# Mutations in a minibinder against PRELI domain-containing protein 1

The target was mitochondrial PRELI domain-containing protein 1.

Target sequence: MVTDFSFVGLIKGTWNQVSTAFWQKYPNPYSTNVLTEDVIFREVTPDNRLLSRRLLTKTGPVPRWAESFFTSFTAYYVIEDSVVDPVNKTMVTFTRNISHTHFISVKEQCVYRVNPEDSNWTEINKKAWISSSMFGLSKPVKELGLARVKDTVPNTMKGFEYILAKMMDEEKAKDMASQAQKKQ

Starting binder: MVELKKISREEAIELMRKFLRWVKEGGSSDAILTLSMFFITLEYLRRAGVSKKEAERIMKEVEEE

Predicted starting complex, target first:
Amino acid sequence: MVTDFSFVGLIKGTWNQVSTAFWQKYPNPYSTNVLTEDVIFREVTPDNRLLSRRLLTKTGPVPRWAESFFTSFTAYYVIEDSVVDPVNKTMVTFTRNISHTHFISVKEQCVYRVNPEDSNWTEINKKAWISSSMFGLSKPVKELGLARVKDTVPNTMKGFEYILAKMMDEEKAKDMASQAQKKQ
Amino acid sequence: MVELKKISREEAIELMRKFLRWVKEGGSSDAILTLSMFFITLEYLRRAGVSKKEAERIMKEVEEE
Repeated sequence: MVTDFSFVGLIKGTWNQVSTAFWQKYPNPYSTNVLTEDVIFREVTPDNRLLSRRLLTKTGPVPRWAESFFTSFTAYYVIEDSVVDPVNKTMVTFTRNISHTHFISVKEQCVYRVNPEDSNWTEINKKAWISSSMFGLSKPVKELGLARVKDTVPNTMKGFEYILAKMMDEEKAKDMASQAQKKQ
Repeated sequence: MVELKKISREEAIELMRKFLRWVKEGGSSDAILTLSMFFITLEYLRRAGVSKKEAERIMKEVEEE
């Protein structure tokens, strides 16, 4: 049986900063398993929401002892659907693997909203659902799947911290270049 | 259909032990990758004639290391 997972955390950036960082999230050192990202659909609705679908190609390093046993199975596709609502300052994402669905289905929802206690910060509410068709060994599968979903949280948070810091460095460099140009 | 290289019973059992130790030592945080490797390892065992009961025994042995 598939286990539910949920997490609520804070990202030290405004909703505008975080929603911008979301679209620059790859590449980053905390998500090295994302090889490619492609927007395959994007539309602005009449009520000013941005609907997007991205196709992600993912892989990860396997230990050397594993390479010859698993090489054709280590790359897979994920669909990411998102709705950005700038009027209400919410972003909702929903991701699911479309490869390997015979073994495993991992679905994830993230809701990003303004932190009600500090508008300079953004609250992320992450939920995940894991299901597997591997009958007969359901206990090890459930335990392993839950552990791995829990392990993604620190990397998600560090990934946003990295991108937000990079965005701030780029803004400082732009400001310094602009000030240098004005002195001429 | 998944194409797997042909391996002996002893190789399949050792692969399962290596996989389980790798997971125990932290493995990968990628759930899709990890569970796909688990499934493929179980398929290697099945093709090599290793029973479900024997596979469960191996899992318990590595857990208790």

All structures, and all judgments of whether binding rose or fell, were computed rather than measured.

## The second helix and its neighbors

The first step put F19A, A31P and M59I on the binder, and predicted binding fell below that of the starting design, which remained the incumbent. Pro31, in the second helix, pressed against the target's Arg148, Val149 and Thr152, which alanine had at most grazed. However, binder Val23 lost its backbone hydrogen bond to Arg148, and Ala19 favored target Trp65 over Leu144.

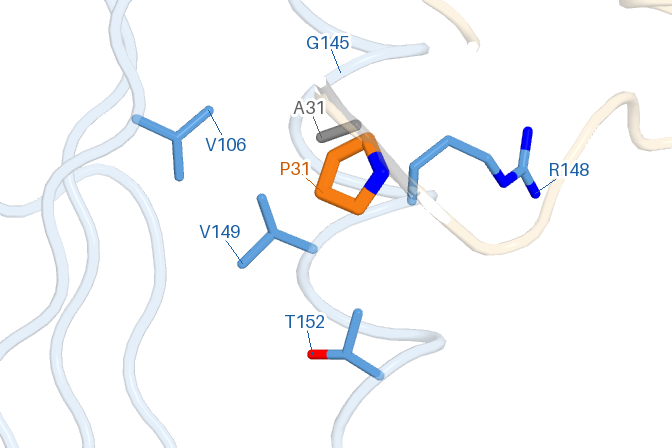
A31P beside target Arg148, Val149 and Thr152, with the old side chain in gray, the new in orange and target residues in blue. Only one of the repeated predictions is pictured each time, with dashes for its possible hydrogen bonds; a bond that most other predictions lack is treated as absent in the text.

V2L, I32V, L33H and F39V tightened the predicted hold on the target, and this variant became the incumbent. His33 hydrogen-bonded to the backbone of target Pro61, which a leucine side chain cannot do. Val32 preserved the isoleucine's contacts, and Val39 added target Val141 to Phe103 and Met134. Leu2, in the N-terminal loop, left target Phe73. No single mutation could be credited.

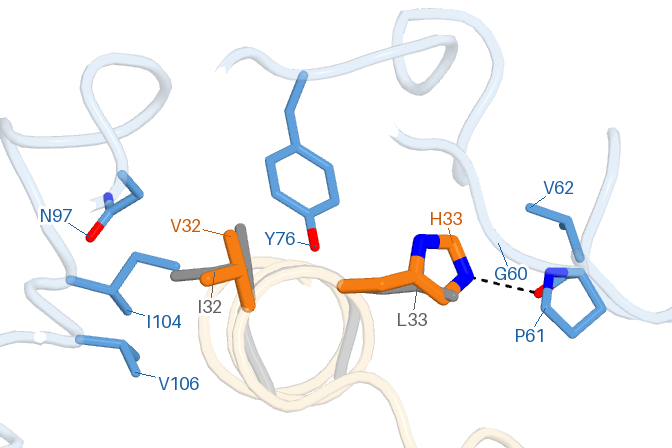
I32V and L33H among target Gly60, Pro61, Tyr76 and Asn97.

When I40K and E43L were modeled, the complex was stabilized, and both were carried forward. Lys40 kept the isoleucine's contacts with target Phe70 and Phe73, reached Phe103 and hydrogen-bonded to the Phe69 backbone. Leu43 settled against target Phe103, Met134 and Phe135, a nonpolar patch that presumably suited it better than a charged glutamate.

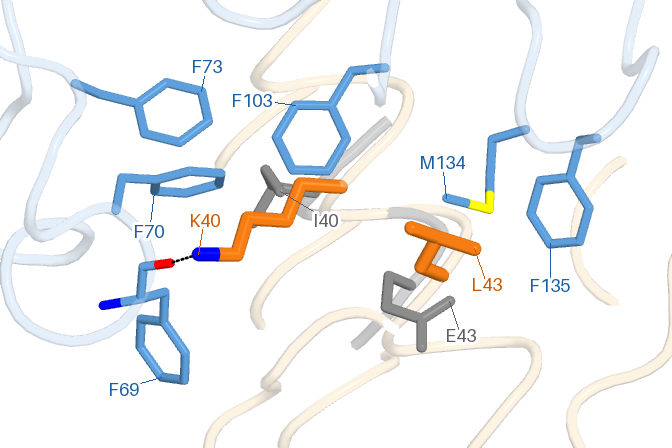
I40K and E43L near target Phe69, Phe70, Phe73, Phe103, Met134 and Phe135.

The variant with F38W, K40Y, T41V and R46Y, all in the second helix, was predicted to associate far less readily than the incumbent. Tyr40 lost the bond to the target's Phe69 backbone and the contact with Phe103. Trp38 gave up target Pro140, Tyr46 left Phe135, and Val41 stayed at the margin.

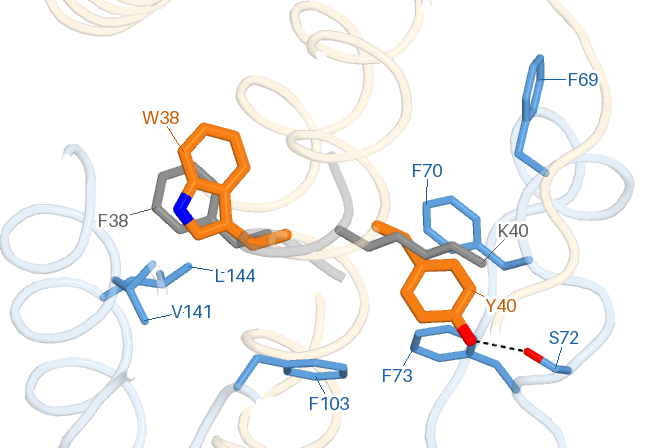
K40Y and F38W with target Phe69, Phe70, Phe73, Val141 and Leu144.

## The terminal segments and the Leu137 region

Following L2V, M16L and K52N, the computed complex was more stable, giving a new incumbent. The restored Val2 lay against target His102 and Phe103 instead of Phe103 and Met134. Asn52, in the third helix, met target Leu137, where lysine had made no lasting contact. Leu16 remained off the interface, so contacts could not explain any part it played.

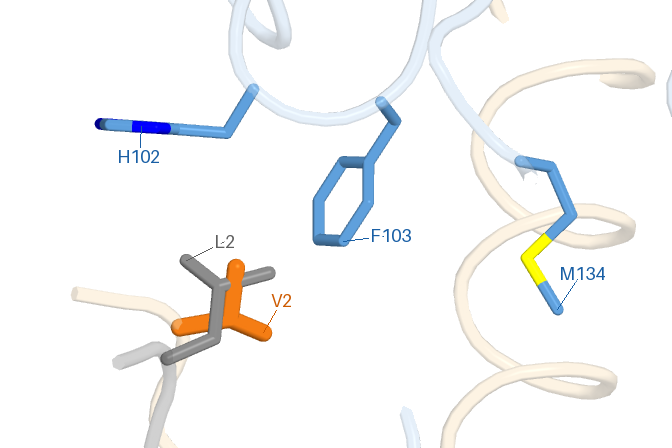
L2V beside target His102, Phe103 and Met134.

The model suggested that L15M, L35I and A55I greatly hindered recognition of the target. Met15, in the first helix, lost target Trp65, as did binder Trp22. Ile35 kept the leucine's partners, target Ile104, Val141, Leu144 and Gly145, although its branched shape may have fitted them less well. Ile55 gained firmer contact with target Leu137.

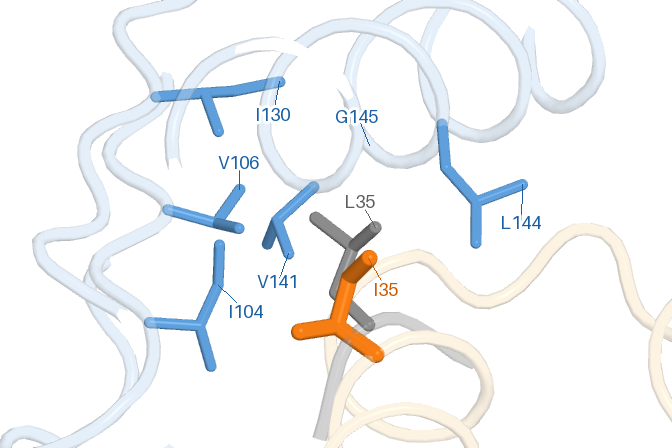
L35I among target Ile104, Val141, Leu144 and Gly145.

With V23A and L42Y on the binder, predicted binding dropped sharply. Tyr42 hydrogen-bonded to the target's Phe135 backbone and retained Leu137 but lost Met134, suggesting that leucine bridged these nonpolar residues better. Ala23 gained a backbone bond to target Arg148, while binder Gly26 lost its own.

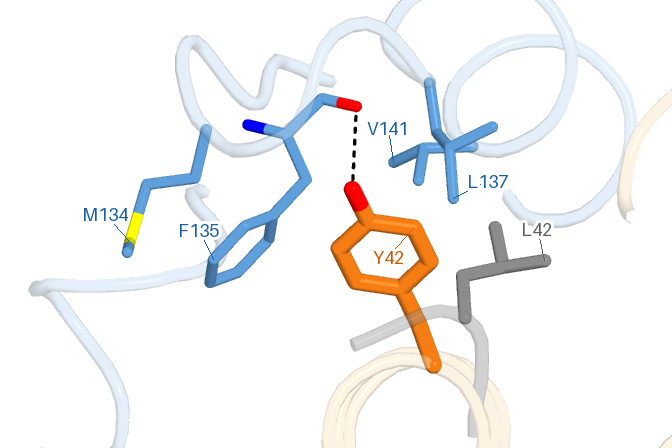
L42Y near target Met134, Phe135 and Leu137.

## The aromatic patch and the Arg148 helix

K18M, M37E, L43F and N52F left the modeled hold much looser. Glu37 lost target Phe73 and placed a carboxylate against Phe70, probably a costly setting for a charge. Phe43 lost target Phe103, and Phe52 abandoned Leu137. Met18, like the lysine before it, rested on target Trp65.

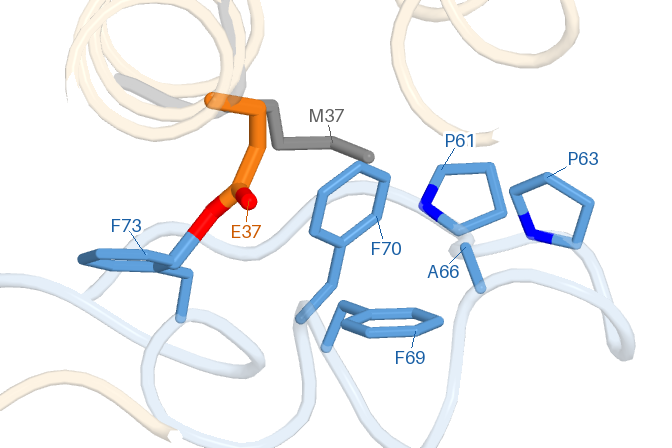
M37E facing target Phe69, Phe70 and Phe73.

When F19Y, A31I and M59Q were modeled, the complex was strongly destabilized. Like the earlier proline, Ile31 engaged target Arg148, Val149 and Thr152, but binder His33 lost its attachment to target Pro61. Extra bulk at position 31 may have displaced the helix. Tyr19 kept target Leu144, whereas Gln59 lost Pro140.

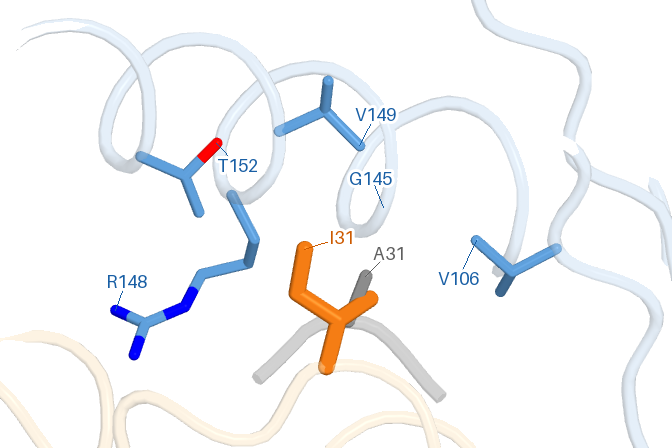
A31I against target Arg148, Val149 and Thr152.

The K5Y, K18I and L42M variant was expected to associate much less readily than the incumbent. In the N-terminal loop, Tyr5 added target Phe70 to Phe69 but gave up the lysine's hydrogen bond to Ser68. Met42, like tyrosine there, lost target Met134, while Ile18 stayed on Trp65.

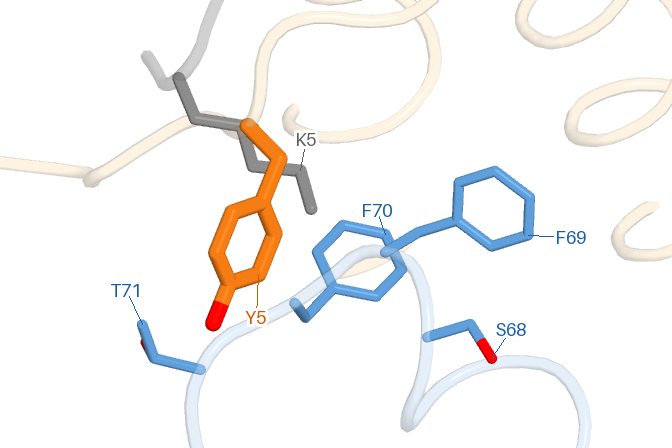
K5Y beside target Ser68, Phe69 and Phe70.

## Polar contacts around the second helix

Following L15E, D30E and Y44F, the predicted complex was far less stable. Glu30, in the loop before the second helix, kept the aspartate's hydrogen bonds to target Asn33 and Tyr76 and added a salt bridge to Lys58. Against this, Glu15 lost target Trp65 and brought a charge beside Phe69. Phe44, lacking a hydroxyl, no longer bonded to the Phe69 backbone.

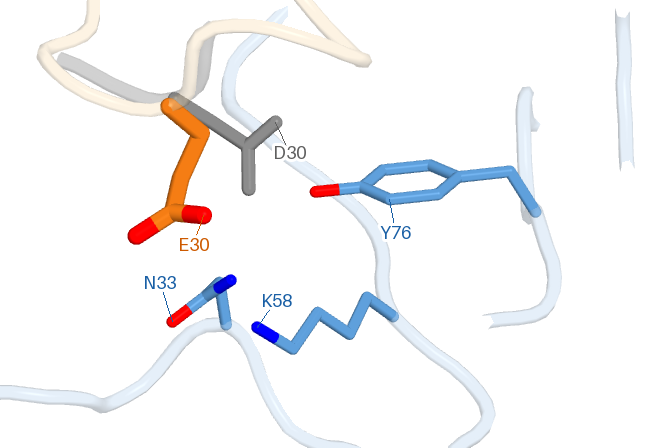
D30E with target Asn33, Lys58 and Tyr76.

The model indicated that H33M, T34Y, Y44V and R46M severely hindered recognition. Met33 could not reproduce the histidine's bonds to the backbone of target Pro61 and Phe73, and Tyr34 lost target Leu144. Val44 and Met46 fell out of contact, forfeiting bonds to the target backbone at Phe69 and Phe135, respectively.

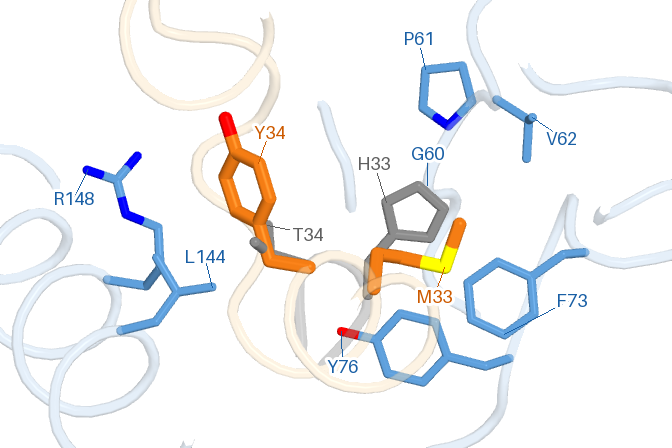
H33M and T34Y near target Gly60, Pro61, Phe73, Leu144 and Arg148.

I7L and K40I on the binder lowered predicted binding. Leu7 kept the loop's contact with target Phe69. Ile40 touched the same target rings as lysine, Phe70, Phe73 and Phe103, but made no bond to the Phe69 backbone. This suggested that the lysine's amine mattered, although the step did not isolate it.

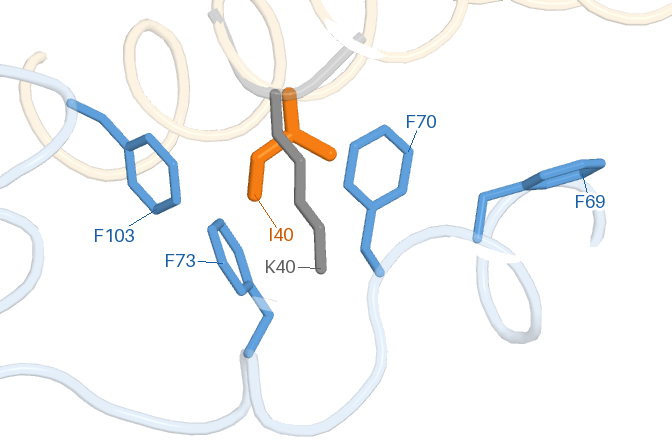
K40I among target Phe69, Phe70, Phe73 and Phe103.

F19D, S28I, D30A and L42M loosened the computed hold considerably. In the loop between the first two helices, Ile28 lost both target Pro61 and the backbone bond to Arg148, and Ala30 could not hydrogen-bond to target Asn33 or Tyr76. Asp19 left target Leu144, and Met42 again missed Met134.

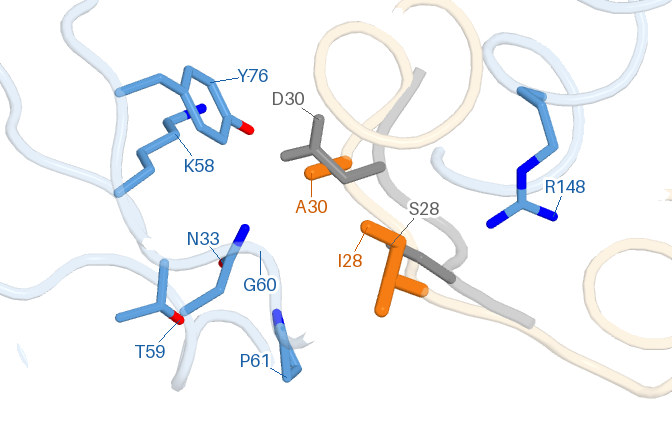
S28I and D30A near target Asn33, Pro61, Tyr76 and Arg148.

When K18I, H33F, T34Y and S36L were modeled, the complex was greatly destabilized. Phe33 lacked the histidine's hydrogen bonds, and Tyr34 again lost target Leu144. Leu36 reached target Tyr76 and Ile104 but lost the serine's contact with Phe103, while Ile18 retained Trp65. Three neighboring enlargements may have crowded the second helix against the target.

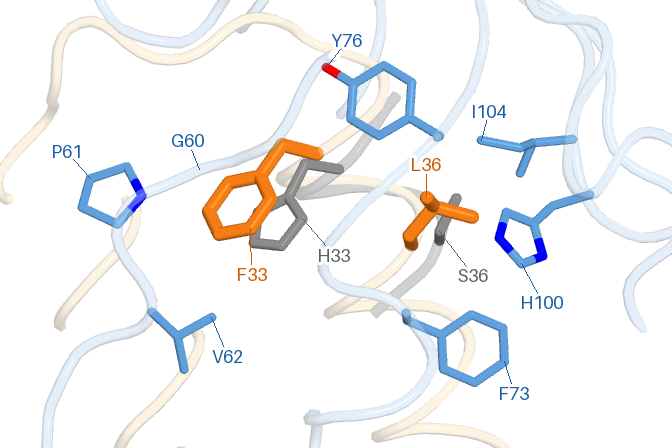
H33F and S36L among target Gly60, Val62, Phe73, Tyr76, His100 and Ile104.

The variant carrying T34S, F38W, K40Q and R46Q was predicted to associate far less readily than the incumbent. Gln40 bonded to the target backbone at Thr71 instead of Phe69 and lost Phe73. Ser34 lost target Leu144, and Gln46 only brushed Phe135. Trp38 found no partners beyond the phenylalanine's, target Val141 and Leu144.

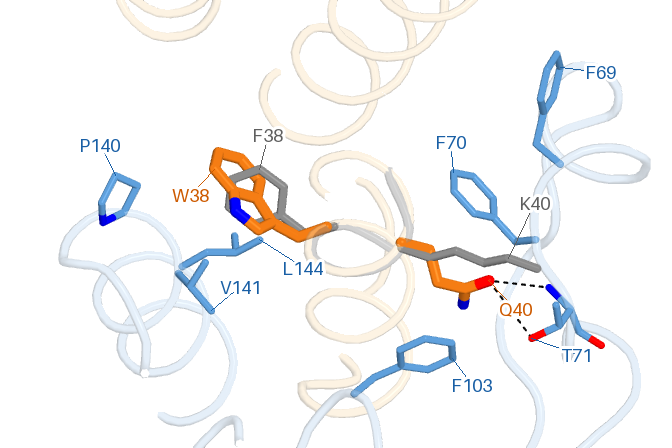
K40Q and F38W with target Phe70, Thr71, Phe103, Val141 and Leu144.

## The resulting design and the target's preferences

The best design came from the fifth step and differed from the start by M16L, I32V, L33H, F39V, I40K, E43L and K52N. Its interface was modeled with confidence, and its predicted binding was far better than that of the starting design.

Final binder: MVELKKISREEAIELLRKFLRWVKEGGSSDAVHTLSMFVKTLLYLRRAGVSNKEAERIMKEVEEE

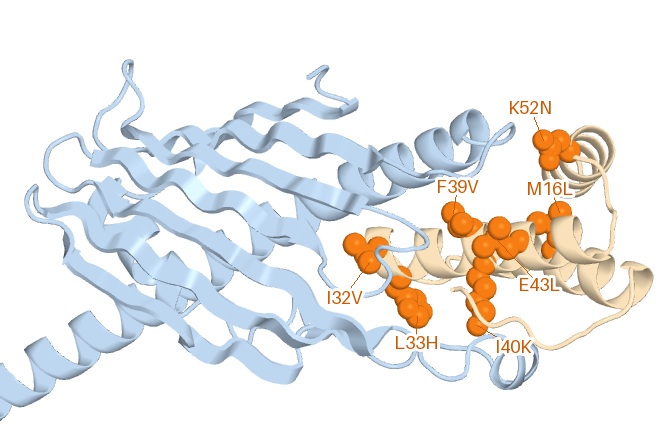
The final complex, with the target in pale blue, the binder in pale orange and side chains that differ from the start as orange spheres.

Because mutations were tested in groups, preferences at single positions remained inferences. The predictions favored a largely nonpolar face on the binder's second helix: Val32 against target Tyr76 and Val106, Leu35 and Phe38 against Val141 and Leu144, and Met37 against Phe70 and Phe73. Binder Val39, Leu42 and Leu43 covered the region around target Met134, while Leu15 and Trp22 in the first helix covered Trp65.

Around this core, the predictions favored polar side chains with specific partners. Binder His33, Lys40, Tyr44 and Arg46 bonded to exposed target backbone, Asp30 to target Asn33 and Tyr76, and Lys5 to target Ser68. Small residues were retained at binder positions 28, 31 and 36, and threonine, which reached target Leu144, at 34.

The predictions disfavored variants that removed those hydrogen bonds, put acidic residues at binder positions 15, 19 or 37, or added bulk at 31, 34, 36 or 38. New contacts, even a salt bridge, did not ensure better predicted binding when established ones were lost.